# Fitting a nanobody to a Rotaria leucine-rich repeat domain

The surface this nanobody covers is a sheet of β-strands and its neighbouring loops, where aromatic and aliphatic side chains lie among arginines and acidic residues. It belongs to a disease resistance R13L4/SHOC-2-like LRR domain-containing protein from Rotaria, and the sequence here may be just one domain of it.

Target: MFFINDVVPHTLSNLQRLHTLSIINTPINKMTEQLGTLQKLESLALDKCSLSQLPNLSGLSKLIRLSLPNNRLSKLEGLIEIRSLSLYKNLFTEIPTLVVPEALGRLDMNFNPVMDMSIVTSFTNLTELRLSETKISFIPPEIHELERLSFLDLAHTQINRIPRTILVMSSLQYLVVQRNAFPQEEIDSIKMELTKQQSKITLLI

Starting nanobody (a VHH of 113 residues): DVQLVESGGGLVQPGGSLRLSCAASESIFDFDLIAWYRQGPGEQRELVAVIIDYYRTYYADSVKGRFTISRDNAKNMVYLLMSNLRPEDTAVYYCNRLPYGPWGQGTQVTVSS

All structures and binding effects below come from computation, not from experiment. Residues are numbered sequentially along each chain, without an antibody numbering scheme.

In the starting model, the binder's CDR1 sets Phe31 against target Arg106, and Leu33 against target Phe151 and Tyr174. CDR2 reaches target Tyr88, Phe111, Asp153 and Leu204, while CDR3 touches target Phe151 and Gln173. Each round mutates the current lead, meaning the best design so far.

Round 1. F31L, in CDR1, is predicted to be harmful. The original phenylalanine lies against target Arg106, and aromatic rings generally make good partners for arginine. With leucine, the binder cannot be placed reliably on the target, so there are no new contacts to compare. Phe31 stays.

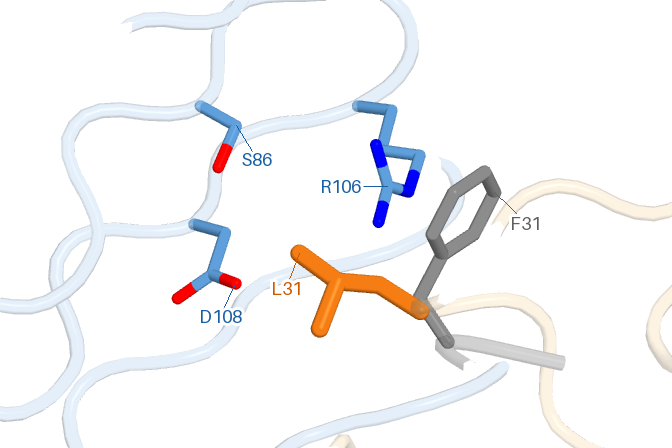
F31L beside target Ser86, Arg106 and Asp108, with the old side chain in gray, the new one in orange and target residues in blue. Only one of the repeated predictions is pictured each time, with dashes for its possible hydrogen bonds; the discussion ignores those that don't recur across predictions.

Round 2. With R56H in CDR2, predicted affinity decreases. Binder Arg56 forms a salt bridge with target Asp153, although it also sits near the positive charges of target Arg130 and Arg179. A shorter, mostly neutral histidine would probably give up that bridge, but the mutant's model is too uncertain to confirm this. The current lead is unchanged.

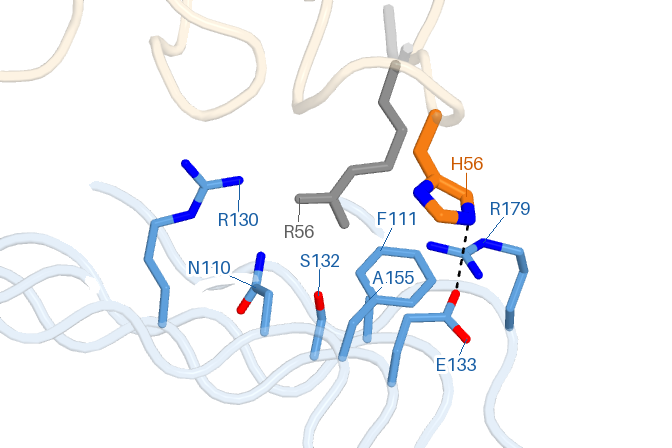
R56H with target Phe111, Arg130, Glu133 and Arg179.

Round 3. R56P, at the same position, brings a large predicted loss and is discarded. Again, no dependable binding mode emerges. Proline cannot replace the salt bridge to target Asp153, and it also restricts the backbone, which may be why it fares worse than histidine.

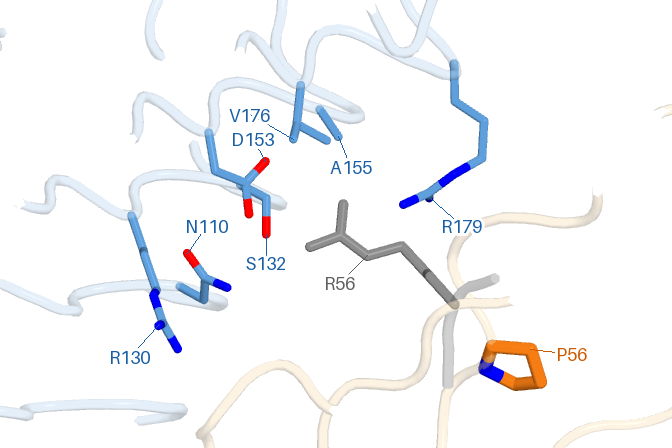
R56P with target Arg130, Asp153 and Arg179.

Round 4. F31E is predicted to be neutral. The glutamate keeps the contact that Phe31 makes with target Arg106, and adds a salt bridge to target Arg65 and a backbone hydrogen bond to target Arg130. An acid suits this arginine-rich patch, and the new polar contacts plausibly make up for the missing ring. With no net advantage, it is not adopted.

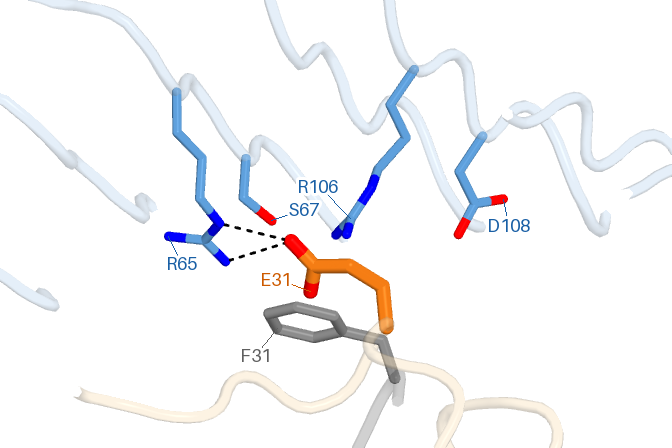
F31E near target Arg65, Ser67, Arg106 and Asp108.

Round 5. L33Y, in CDR1, leaves predicted affinity about where it was. Leucine rests against target Phe151 and Tyr174, whereas tyrosine lies along target Arg130, Phe151 and Asp153 and hydrogen-bonds to Asn110 and Asp153. The binder shifts, so that its Phe31 meets target Pro69 and Tyr88 while its Tyr55 leaves Tyr88. This looks like an even trade of contacts, and the starting design remains the current lead.

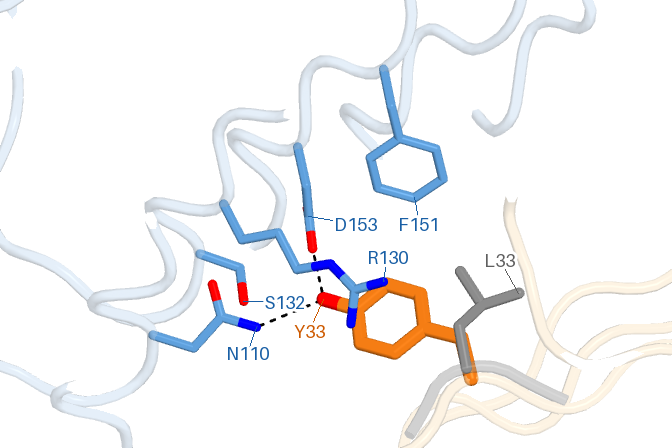
L33Y near target Asn110, Arg130, Phe151 and Asp153, with the old binder laid onto the new pose.

Round 6. With L98I in CDR3, the modelled interface improves. Leucine touches target Phe151, while isoleucine, branching closer to the backbone, touches both Phe151 and Tyr174. Next door, binder Pro99 gains a contact with target Ser150, and binder Tyr100 a backbone hydrogen bond to target Gln173. The two side chains are isomers, so the benefit probably comes from a shape better matched to the aromatic pair. The L98I variant becomes the current lead.

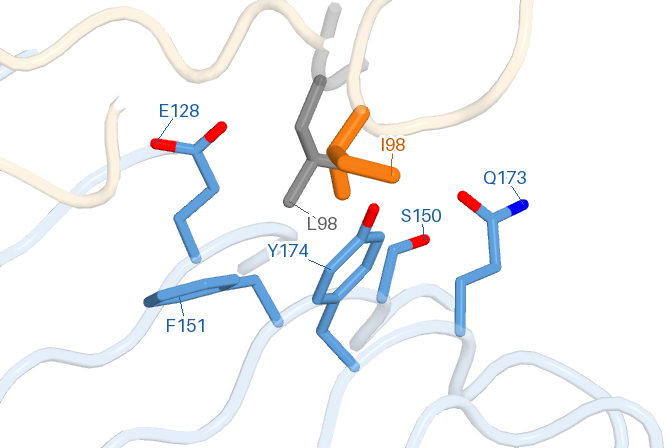
L98I with target Ser150, Phe151, Gln173 and Tyr174.

Round 7. L33S in CDR1 and Y58W in CDR2 together give a predicted gain. Ser33 keeps leucine's contact with target Phe151 and adds a hydrogen bond to target Arg130. Trp58 stays on target Leu204, and its broader ring system also covers target Gln178. As the binder resettles, its Thr57 makes a backbone hydrogen bond to Gln178, its Phe31 reaches target Asp108 and its Pro99 reaches target Glu128. Binder Asp53 also moves away from the like charge of target Asp153, though contacts with target Arg65 and Phe111 are lost. Neither mutation is tested alone, so the credit cannot be divided. Both are carried forward.

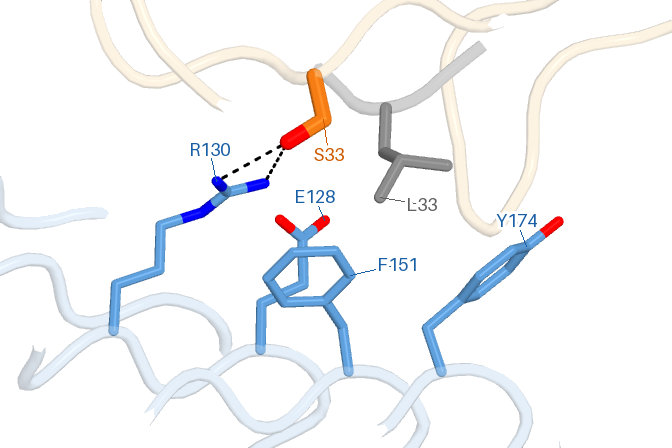
L33S with target Glu128, Arg130, Phe151 and Tyr174.

Round 8. F31H is predicted to be deleterious. In the current lead, Phe31 sits against target Ser86 and Asp108 and makes a backbone hydrogen bond to target Arg130. Histidine gives these up for contacts with target Pro69 and Tyr88. The smaller, more polar ring seems unable to hold the original site, and the mutation is dropped.

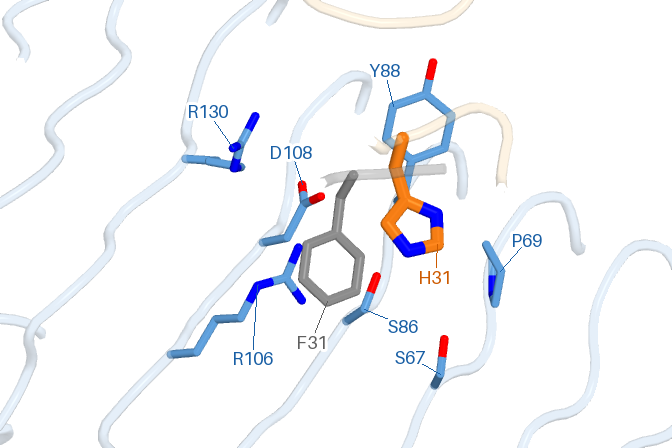
F31H among target Pro69, Ser86, Tyr88, Asp108 and Arg130.

Round 9. Y55L, in CDR2, is predicted to be harmless, but offers no gain. The tyrosine only grazes target Tyr88, and leucine settles against target Phe111 instead, while binder Asp53 drifts back toward target Asp153. One hydrophobic contact with an aromatic ring appears to serve about as well as the other. The current lead keeps Tyr55.

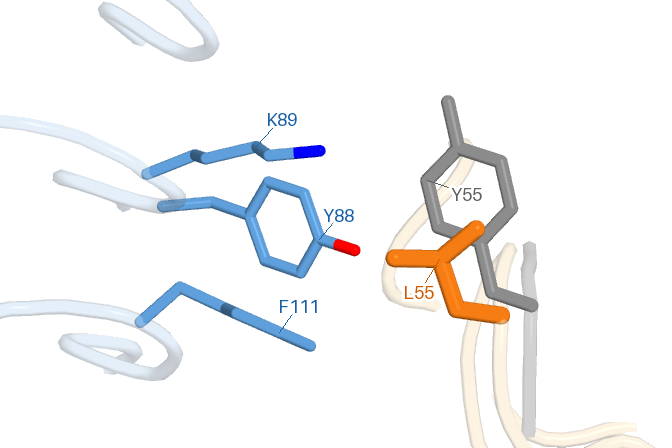
Y55L beside target Tyr88, Lys89 and Phe111.

Round 10. F31L comes up again, now on the updated binder, and predicted affinity decreases. Leucine leans on target Tyr88, abandoning phenylalanine's contacts with target Ser86 and Asp108 and its backbone hydrogen bond to target Arg130. Binder Trp58 also loses target Gln178. As with histidine, Tyr88 seems poor compensation for the original site, so Phe31 is retained.

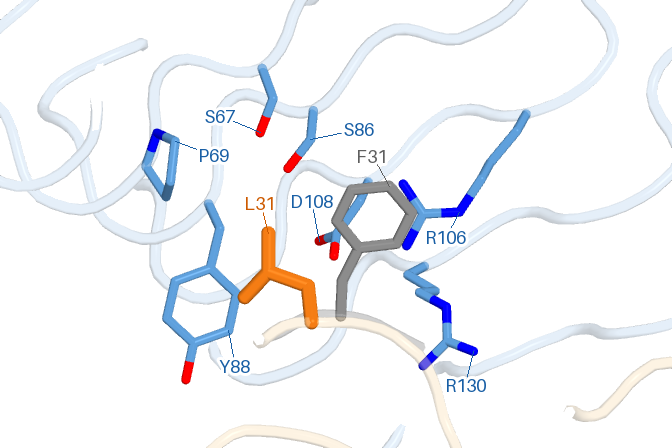
F31L among target Ser86, Tyr88, Asp108 and Arg130.

Round 11. S33N is predicted to be strongly deleterious and is set aside. Serine hydrogen-bonds to target Arg130 and touches target Phe151, but the asparagine variant yields no trustworthy model of the complex. The contacts therefore leave the loss unexplained. Size alone is a weak explanation, since the much larger tyrosine is tolerated here in the starting design.

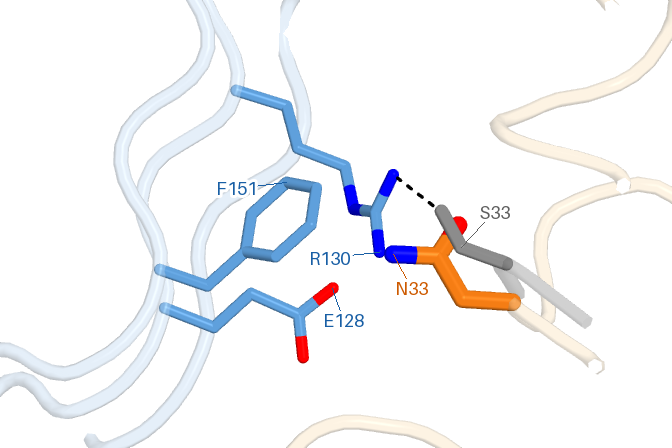
S33N with target Glu128, Arg130 and Phe151.

Round 12. With I52L in CDR2, predicted affinity increases sharply. Isoleucine contacts target Leu204 and makes a backbone hydrogen bond to target Arg130, whereas leucine rests on target Val176. Moving the branch point outward may let the side chain fit this hydrophobic part of the sheet more comfortably, though the contact changes alone do not account for so large an effect. This variant takes over as the current lead.

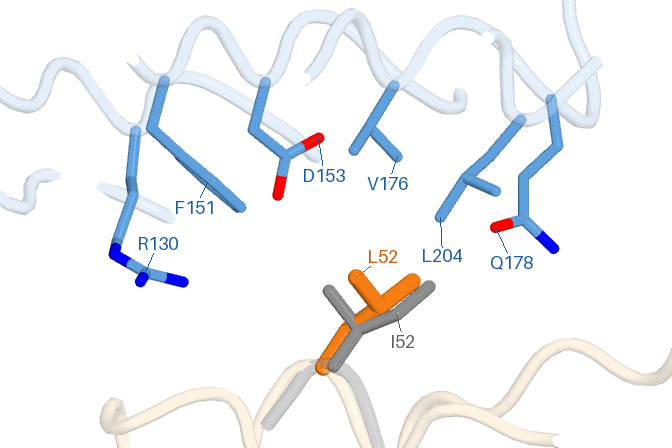
I52L with target Arg130, Phe151, Val176 and Leu204.

Round 13. D53L, one residue along in CDR2, produces a large predicted loss. Binder Asp53 lies against target Tyr88, and with leucine the binder's placement becomes unreliable. The aspartate may support the loop's shape or suit the polar surroundings, but its contact with Tyr88 does not settle the matter. Asp53 stays.

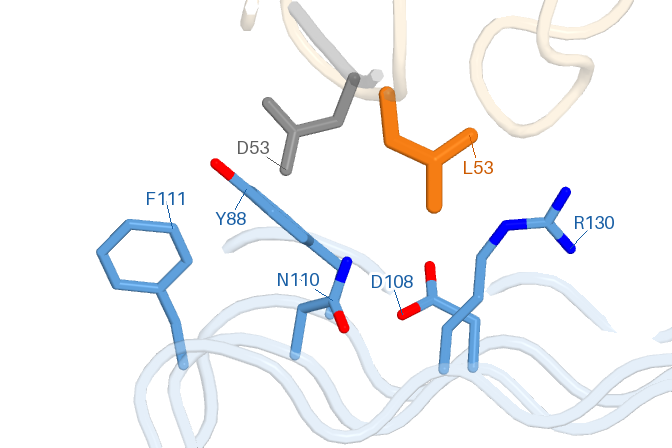
D53L near target Tyr88, Asp108, Asn110 and Arg130.

Round 14. R56H, repeated on the current lead, is predicted to be neutral. Arginine touches target Phe111, hydrogen-bonds to target Ser132 and forms the salt bridge with target Asp153. Histidine keeps Phe111 and trades the other two for packing and a hydrogen bond with target Glu133. That alternative partner may explain why a mutation that hurts in round 2 is tolerated in this background. The current lead retains Arg56.

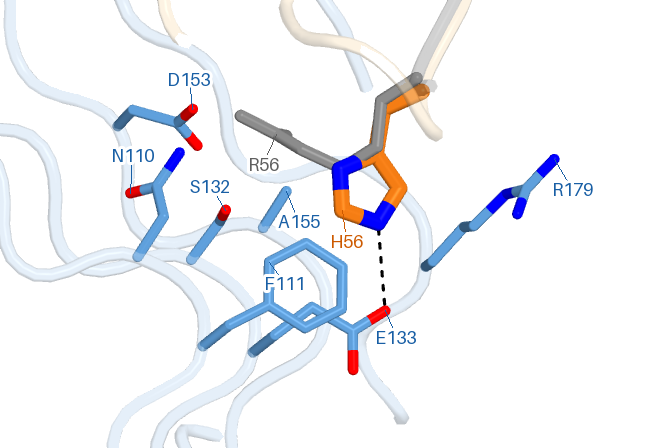
R56H with target Phe111, Ser132, Glu133 and Asp153.

Round 15. With Y55D, the modelled interface deteriorates badly. Tyrosine rests on target Tyr88, while aspartate finds no lasting partner. Binder Tyr54 takes up a contact with Tyr88, but binder Trp58 loses target Gln178, and binder Asp53 comes close to target Asp153. That same approach of charges is tolerated with leucine in round 9, so the likelier cause is the lost hydrophobic contact or the extra negative charge in the loop. The mutation is rejected.

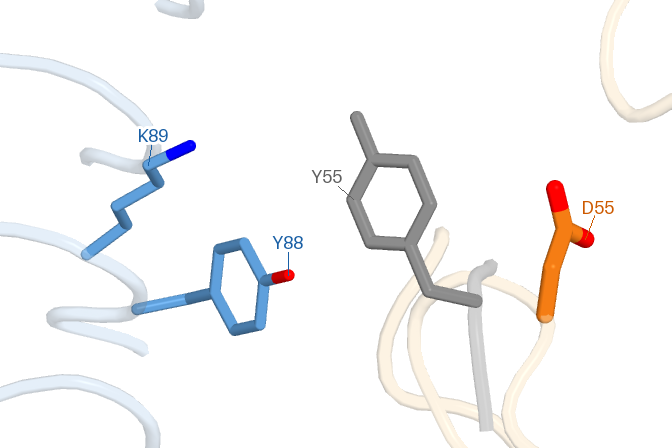
Y55D beside target Tyr88 and Lys89.

The best design overall is the one from round 12, carrying L33S, I52L, Y58W and L98I. It shows a large predicted gain over the start, and its interface is modelled with confidence.

Final nanobody: DVQLVESGGGLVQPGGSLRLSCAASESIFDFDSIAWYRQGPGEQRELVAVILDYYRTWYADSVKGRFTISRDNAKNMVYLLMSNLRPEDTAVYYCNRIPYGPWGQGTQVTVSS

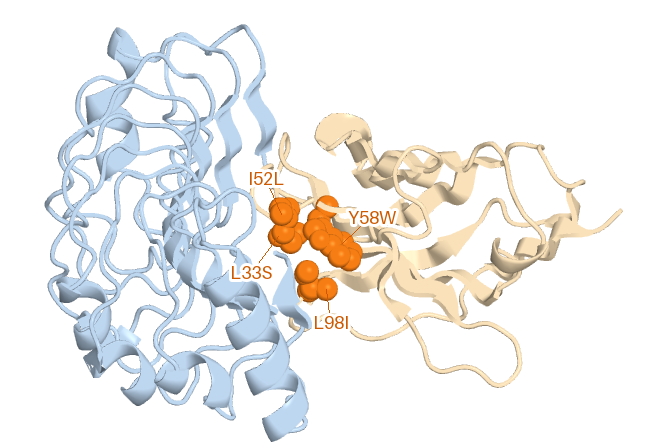
The whole final complex, with the target in pale blue, the binder in pale orange and the side chains that differ from the start as orange spheres.

What does this target want from a binder? The predictions favor well-shaped hydrophobic side chains over its strands: isoleucine at binder position 98 against target Phe151 and Tyr174, and leucine at 52 against target Val176. These swaps run in opposite directions, so the preferred branching depends on the site. Serine at 33, bonding to target Arg130, and tryptophan at 58, covering target Gln178 and Leu204, are favored as a pair. Unchanged residues support them, with binder Asp32 forming a salt bridge to target Arg106 and binder Tyr37 a hydrogen bond to target Tyr174.

At binder position 31, the predictions favor phenylalanine near target Arg106, with glutamate an equal alternative in the starting design. Position 55 suits a tyrosine or leucine that can reach target Tyr88 or Phe111. Position 56 suits an arginine paired with target Asp153, and histidine matches it only in the later background. The mutations to avoid, according to the models, are leucine or histidine at 31, asparagine at 33, leucine at 53, aspartate at 55 and proline at 56.